Design review of a minibinder against a Lysinibacillus IS200-like transposase

The target is the transposase IS200-like domain-containing protein from Lysinibacillus.

Target sequence: MENLNEPIQVIYYIVFVTRYKRAIFADKEATDLVKSALSNTQEKGILQINSLDIGDCYINLVCNCEPSKSPNQIVSILKRASYQAILKKMPSLNSLWARNVILRTFPISSNELDDFLMTIKRRG

Starting binder sequence: HQEEIEQLYKLYQELGNFTLPVNNKDEKDEDDEEDVSEEEVKEKEKLNQKRWEKFRKVFYRLQELLQQ

A model of the two together, with the target as the first chain:
């Protein structure tokens, strides 16, 4: 935990995977739209994104958030913002994100990320 | 107190996982082969909310003790 002069915030480790593992973020414009949208969800002292790793079909991020927002609220904020942004480029896209997420207060190893990605169904 | 801090930190670690399926409200659901019904997702969300409430109390108590 950080020392006395910083706001009390919980650190969250979050993974979103695109529905059917669509390679949405292989497109740089799509990636940039989502990066900008997620940056815009930040509120000083309330919600800050500390790191953002975007693969072709996933986002792996770390954020800090004031405990008045629940983990479910945080996921909703981030998913909604990213989905609305991607619609600007892909207006016919029905669904961006798979329902399953990783959401927790301790780090996600690369092995855990790989295992999680394997659990997400591809479109058959 | 050190013993209380250690017990609370253990609870913090045990409660700090909120991984669950969520409904993506603004997105259109396509036909889904998930094993989990909408009712089951809602039930897991309620349990996760209760878990969050306990986690938050543990987190605030830890912050209080660490500032002493």
């Amino acid at each position: 935990m950080e020392n006395l002069n910083e706001p009390i915030q919980v650190i969250y480790y979050i993974v979103f995977v695109t529905r059917y593992k669509r390679a949405i973020f292989a497109d740089k414009e799509a990636t940039d739209l989502v990066k900008s949208a997620l940056s815009n969800t930040q509120e000083k002292g309330i919600l800050q994104i500390n790191s953002l790793d975007i693969g072709d079909c996933y986002i792996n991020l770390v954020c800090n958030c004031e405990p008045s927002k629940s983990p479910n609220q945080i996921v909703s904020i981030l998913k909604r913002a990213s989905y609305q942004a991607i619609l600007k480029k892909m207006p016919s896209l029905n669904s961006l994100w798979a329902r399953n997420v990783i959401l927790r207060t301790f780090p996600i190893s690369s092995n855990e990320l790989d295992d999680f990605l394997m659990t997400i169904k591809r479109r058959g | 107190h050190q013993e209380e801090i250690e017990q609370l930190y253990k609870l913090y670690q045990e409660l700090g996982n909120f991984t669950l399926p969520v409904n993506n409200k603004d997105e259109k659901d396509e036909d889904d082969e998930e094993d989990v019904s909408e009712e089951e997702v809602k039930e897991k969300e309620k349990l996760n909310q209760k878990r969050w409430e306990k986690f938050r109390k543990v987190f605030y108590r830890l912050q209080e003790l660490l500032q002493q």

Every structure and every effect on binding described here comes from computation, not from experiment.

The first variant combines F18Y, K28S and E33V. In the starting binder, F18 rests on target P71 and L103, K28 lies against target N94, and the E33 backbone hydrogen-bonds to target K121. Here the swaps lower predicted binding. Y18 keeps its contacts, but S28 retains only a backbone bond, V33 loses its hydrogen bond, and binder T19 unpairs from target L103. Any of these losses could contribute.

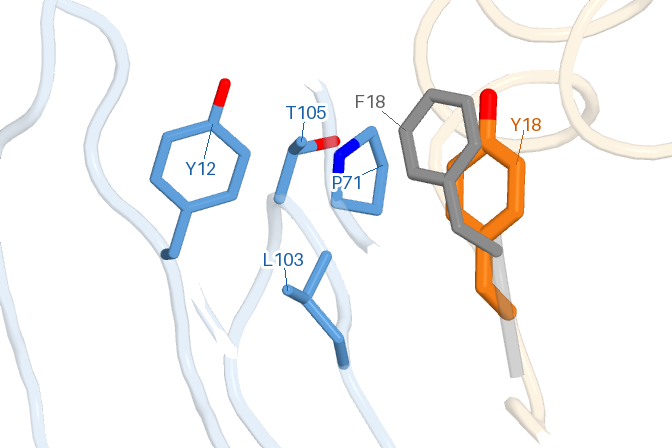
F18Y, with the old side chain gray, the new one orange, and target Y12, P71, L103 and T105 blue. Throughout, dashed lines are the polar contacts of just the one model drawn; the text counts only contacts that most of the models share.

Next come N23Y, D26N and Q63E. Binder N23 grazes target R99, D26 forms a salt bridge with target R80, and Q63 touches target I8. In the model, the set seems not to matter for binding. E63 keeps its contact, while Y23 and N26 have no stable partner. New backbone pairing between binder L20 and target V101 may offset the losses.

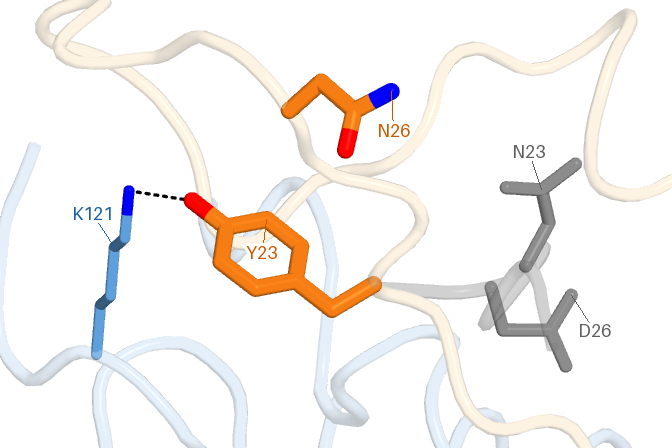
D26N and N23Y with target K121, the old binder overlaid on the new pose.

F18V, V22L and K25R alter the binder's strand and loop. F18 sits on target P71 and L103, V22 pairs with the backbone of target R99, and K25 skims target R80. This variant is expected to weaken the complex greatly. V18 reaches the same partners, but binder L22 and T19 lose their backbone bonds. A smaller side chain at 18 and poorer strand pairing are both plausible causes.

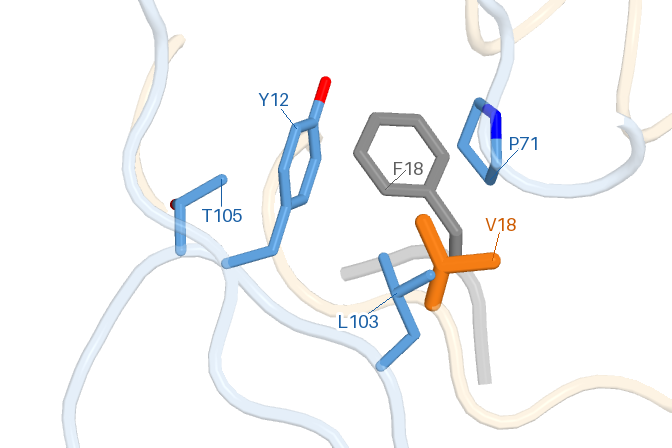
F18V among target Y12, P71, L103 and T105.

E33D shortens an acidic binder residue whose backbone bonds to target K121. By the model's reckoning, this variant binds about as well as the parent sequence, which remains the starting design. D33 forms a salt bridge with target R19 instead, apparently an even trade.

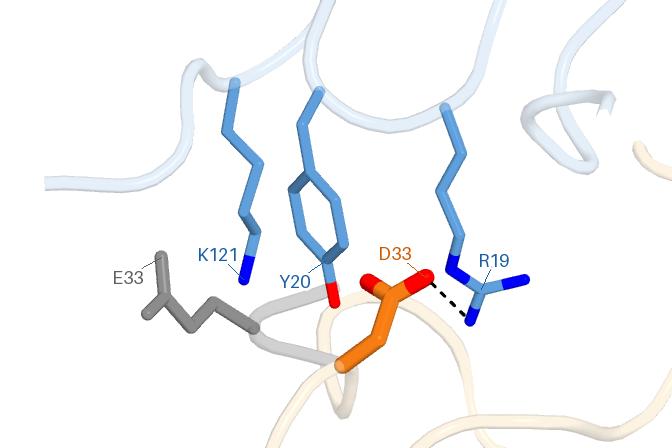
E33D near target R19, Y20 and K121, the old binder overlaid on the new pose.

Another variant carries F18R, E34H and Q67S. Binder F18 covers target P71 and L103, E34 brushes target R99 and K121, and Q67 meets target L4. Here's what the trio does to this binder: it sharply lowers predicted affinity. R18 hardly reaches the target, and H34 and S67 make no lasting contact. A charged side chain probably suits the nonpolar patch poorly, though that swap is not isolated.

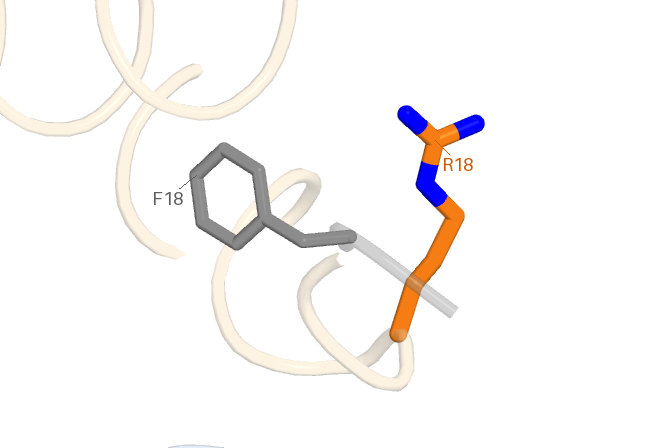
F18R, the old binder overlaid on the new pose, with no target residue near enough to draw.

Q13Y, E33D and Q67N follow. Binder Q13 only grazes target F106, E33 bonds to target K121, and Q67 touches target L4. Here the swaps raise predicted binding, and the variant becomes the parent sequence. Y13 lies against target F106, D33 bridges to target R19, and N67 loses contact. Since E33D alone changes little, the new aromatic packing is a likely explanation, but Q13Y is never tested separately.

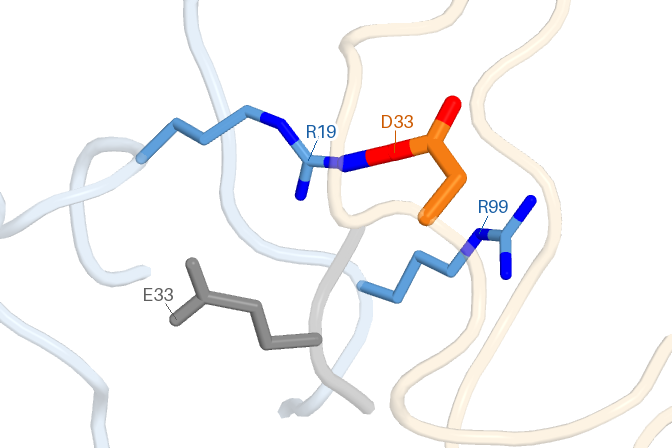
E33D beside target R19 and R99, the old binder overlaid on the new pose.

E27D shortens a binder loop residue that lies along target Y83, S95 and L96 and hydrogen-bonds to S95 and the backbone of L96 and W97. The swap seems to make little difference to predicted binding and is not kept. D27 touches only target S95, while binder K28 gains a bond to the backbone of target P91. The contacts do not readily explain so small a cost.

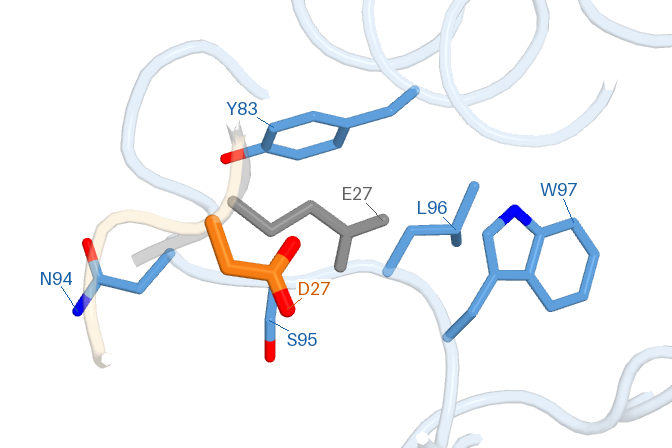
E27D with target Y83, N94, S95, L96 and W97.

F18Y now appears alone, adding a hydroxyl to the binder ring on target P71 and L103. It is expected to strengthen the complex, and it joins the parent sequence. Y18 has the same contacts, but its neighbours adjust: N17 hydrogen-bonds to target R104, and L20 touches target P71 and pairs with target V101, while T19 releases target L103. The gain may come from this resettled strand. The first variant's loss therefore probably reflects its other swaps or its different background.

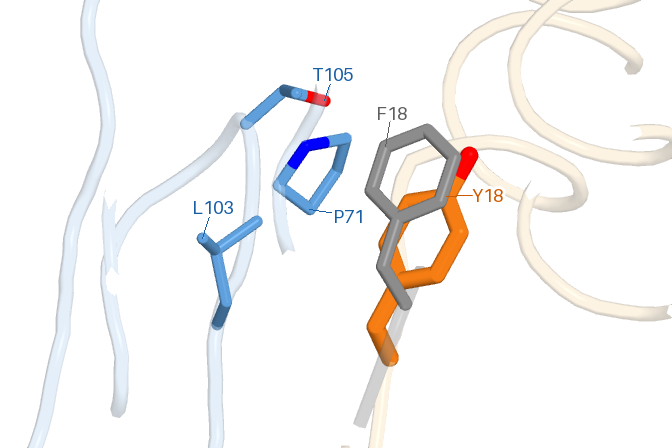
F18Y against target P71, L103 and T105.

N17D, V22N and F59R come together. Binder N17 hydrogen-bonds to target R104, V22 touches target V75 and pairs with target R99, and F59 covers target I8, V10 and P67. By the model's reckoning, this variant is a weaker binder than the parent sequence. D17 loses the hydrogen bond, N22 turns toward target N100 and T119, and R59 leaves target P67. Making two nonpolar contact residues polar may add to the cost.

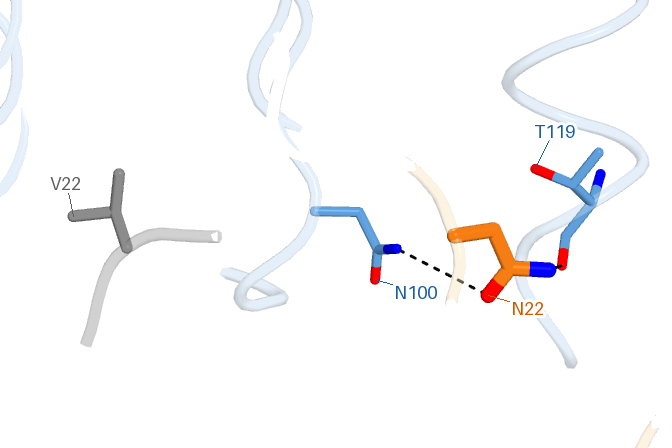
V22N near target N100 and T119, the old binder overlaid on the new pose.

N17D by itself replaces the binder amide that bonds to target R104 and rests on target F106. The swap lowers predicted affinity. D17 still touches both residues but forms neither a hydrogen bond nor a salt bridge with the arginine. A carboxylate is costly to strip of water, and mere proximity to a positive charge probably does not repay that.

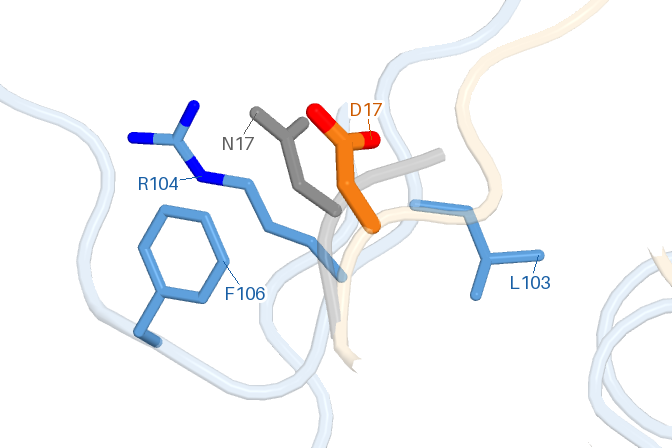
N17D beside target L103, R104 and F106.

L20I, P21L and V22Y change consecutive binder positions. L20 lies on target P71 and L103, P21 skims target N72, R99 and N100, and V22 touches target V75. Here the swaps raise predicted binding, and all three enter the parent sequence. I20 meets target P71, N72 and V75, and L21 leans on target R99. Y22 spreads over target V75, S76 and K79, hydrogen-bonding to S76. Fuller coverage of this target helix, with backbone pairing preserved, probably outweighs the hydrogen bonds lost by binder N24, though no single swap can be credited.

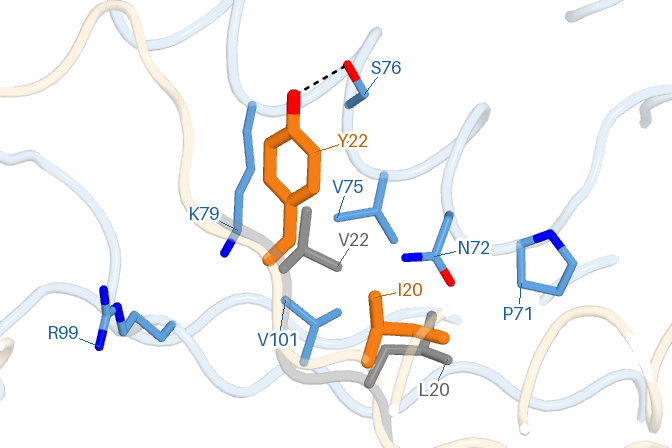
L20I and V22Y with target P71, N72, V75, S76, K79, R99 and V101.

The next variant has N17D, Y18F and N48D. Binder N17 bonds to target R104, Y18 sits on target P71 and L103, and N48 grazes target N72. In the model, the set seems to hurt binding badly. The pose shifts, D17 lacks the hydrogen bond, and binder I20 leaves target N72 and V75. This agrees with the single swaps at 17 and 18, while the share of N48D is unknown.

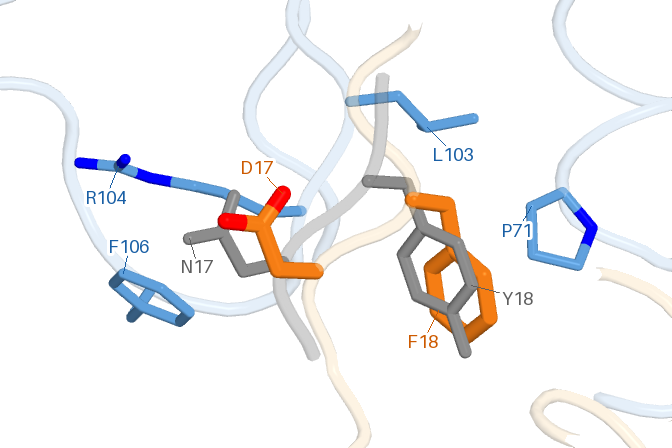
Y18F and N17D with target P71, L103, R104 and F106.

N17D is then tried alone on the current parent sequence, where binder N17 still bonds to target R104. It is expected to weaken the complex. The bond disappears again, and binder I20 slips off target N72 and V75, suggesting that this polar link helps position the strand.

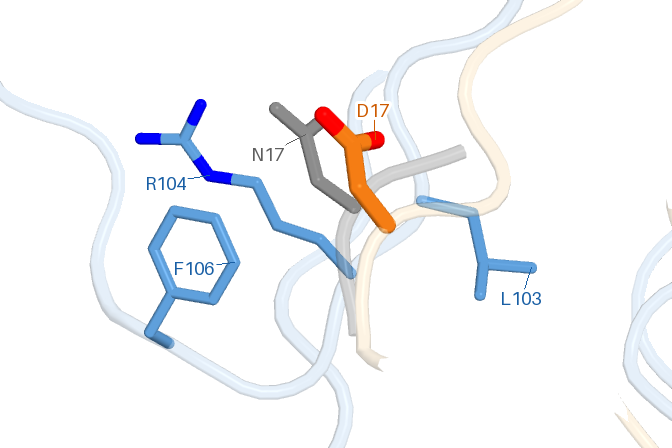
N17D next to target L103, R104 and F106.

N23Y, E27R and R56Q follow. Binder N23 hydrogen-bonds to target R99, E27 contacts target Y83, S95 and L96, and R56 rests on target P67. By the model's reckoning, this variant is a far weaker binder than the parent sequence. Y23 loses its hydrogen bond, R27 finds new ones at target Y83, P91 and L93, and Q56 trades packing for a bond to the target backbone. Binder Y22 also loses its bond to target S76. Reversing a charge near this basic surface may displace the loop.

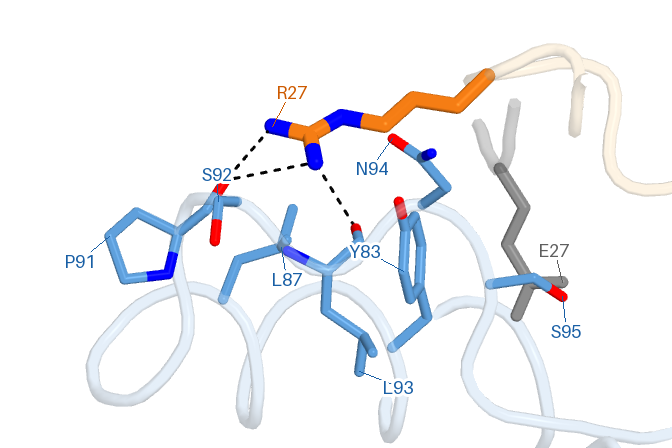
E27R among target Y83, L87 and P91 through S95.

N17D returns with T19Q and E64D. Binder N17 bonds to target R104, T19 touches target N100, and E64 has no regular partner. Here's what the combination does: it leaves predicted affinity about unchanged, so the parent sequence stays. Q19 makes only glancing contact and D64 nothing stable, but D17 now forms a salt bridge with target R104, which plausibly replaces the amide's bond.

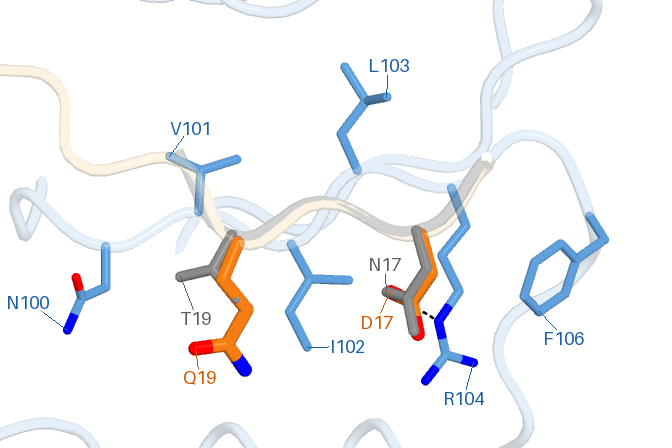
N17D and T19Q along target N100 through R104 and F106.

Y13F, N23I and D26E make up another variant. Binder Y13 lies on target F106, N23 bonds to target R99, and D26 engages target R80, Y83 and Q84. Here the swaps keep predicted binding roughly steady and are not carried forward. F13 and E26 retain those partners, and I23 touches its arginine without a hydrogen bond. Preserving the ring and the negative charge may be enough.

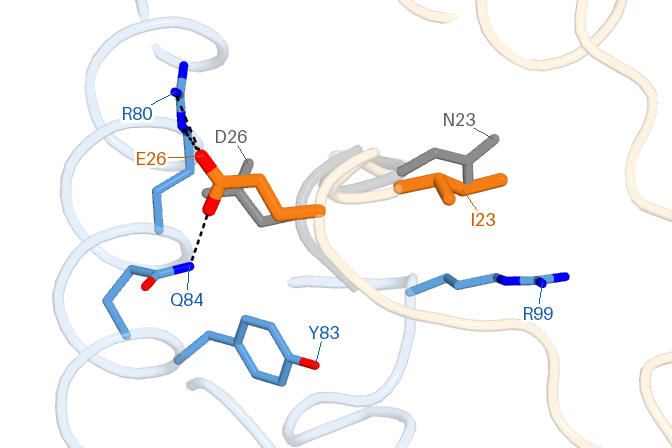
D26E and N23I with target R80, Y83, Q84 and R99.

N17D is also combined with N23Q and Y60V. Binder N17 and N23 bond to target R104 and R99 respectively, and Y60 covers target I8 and P67. The set seems to hurt predicted binding. The pose moves, D17 has no bond to its arginine, and Q23 and V60 lose contact. N17D alone is already costly in the model, so the others' role is unclear.

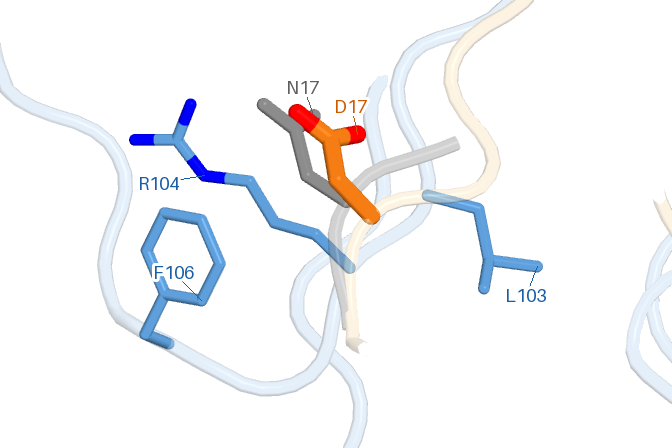
N17D alongside target L103, R104 and F106.

The best design carries Q13Y, F18Y, L20I, P21L, V22Y, E33D and Q67N. It is predicted to bind far better than the start, with a confidently modelled interface.

Final sequence: HQEEIEQLYKLYYELGNYTILYNNKDEKDEDDDEDVSEEEVKEKEKLNQKRWEKFRKVFYRLQELLNQ

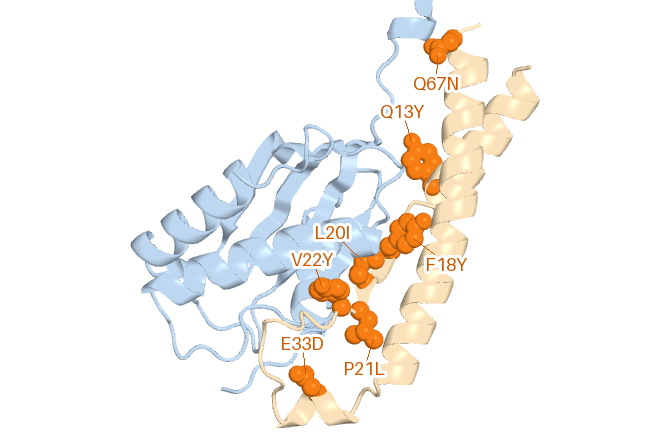
The final complex, target pale blue and binder pale orange, with side chains that differ from the start as orange spheres.

The predictions favor a binder whose residues 16 to 22 pair with the target backbone at T105, L103, V101 and R99. Single swaps support tyrosine at binder 18, over target P71 and L103, and asparagine at 17, bonded to target R104. Grouped swaps support a ring at binder 13 against target F106, and the set I20, L21 and Y22 across target P71 to K79 and R99.

In the final model, the binder's acidic D26, D32 and D33 meet target R80, R19, K121 and R99. Its aromatic W52, F55, F59 and Y60 cover the patch around target I8, V10 and P67, although none is tested alone. Binder positions 23, 26 and 27 tolerate some change.

The predictions disfavor aspartate at binder 17, which breaks even only when it forms the salt bridge. With less certainty, because the swaps come in groups, they also argue against valine or arginine at 18, leucine or asparagine at 22, arginine at 27, and removing the rings at 59 and 60.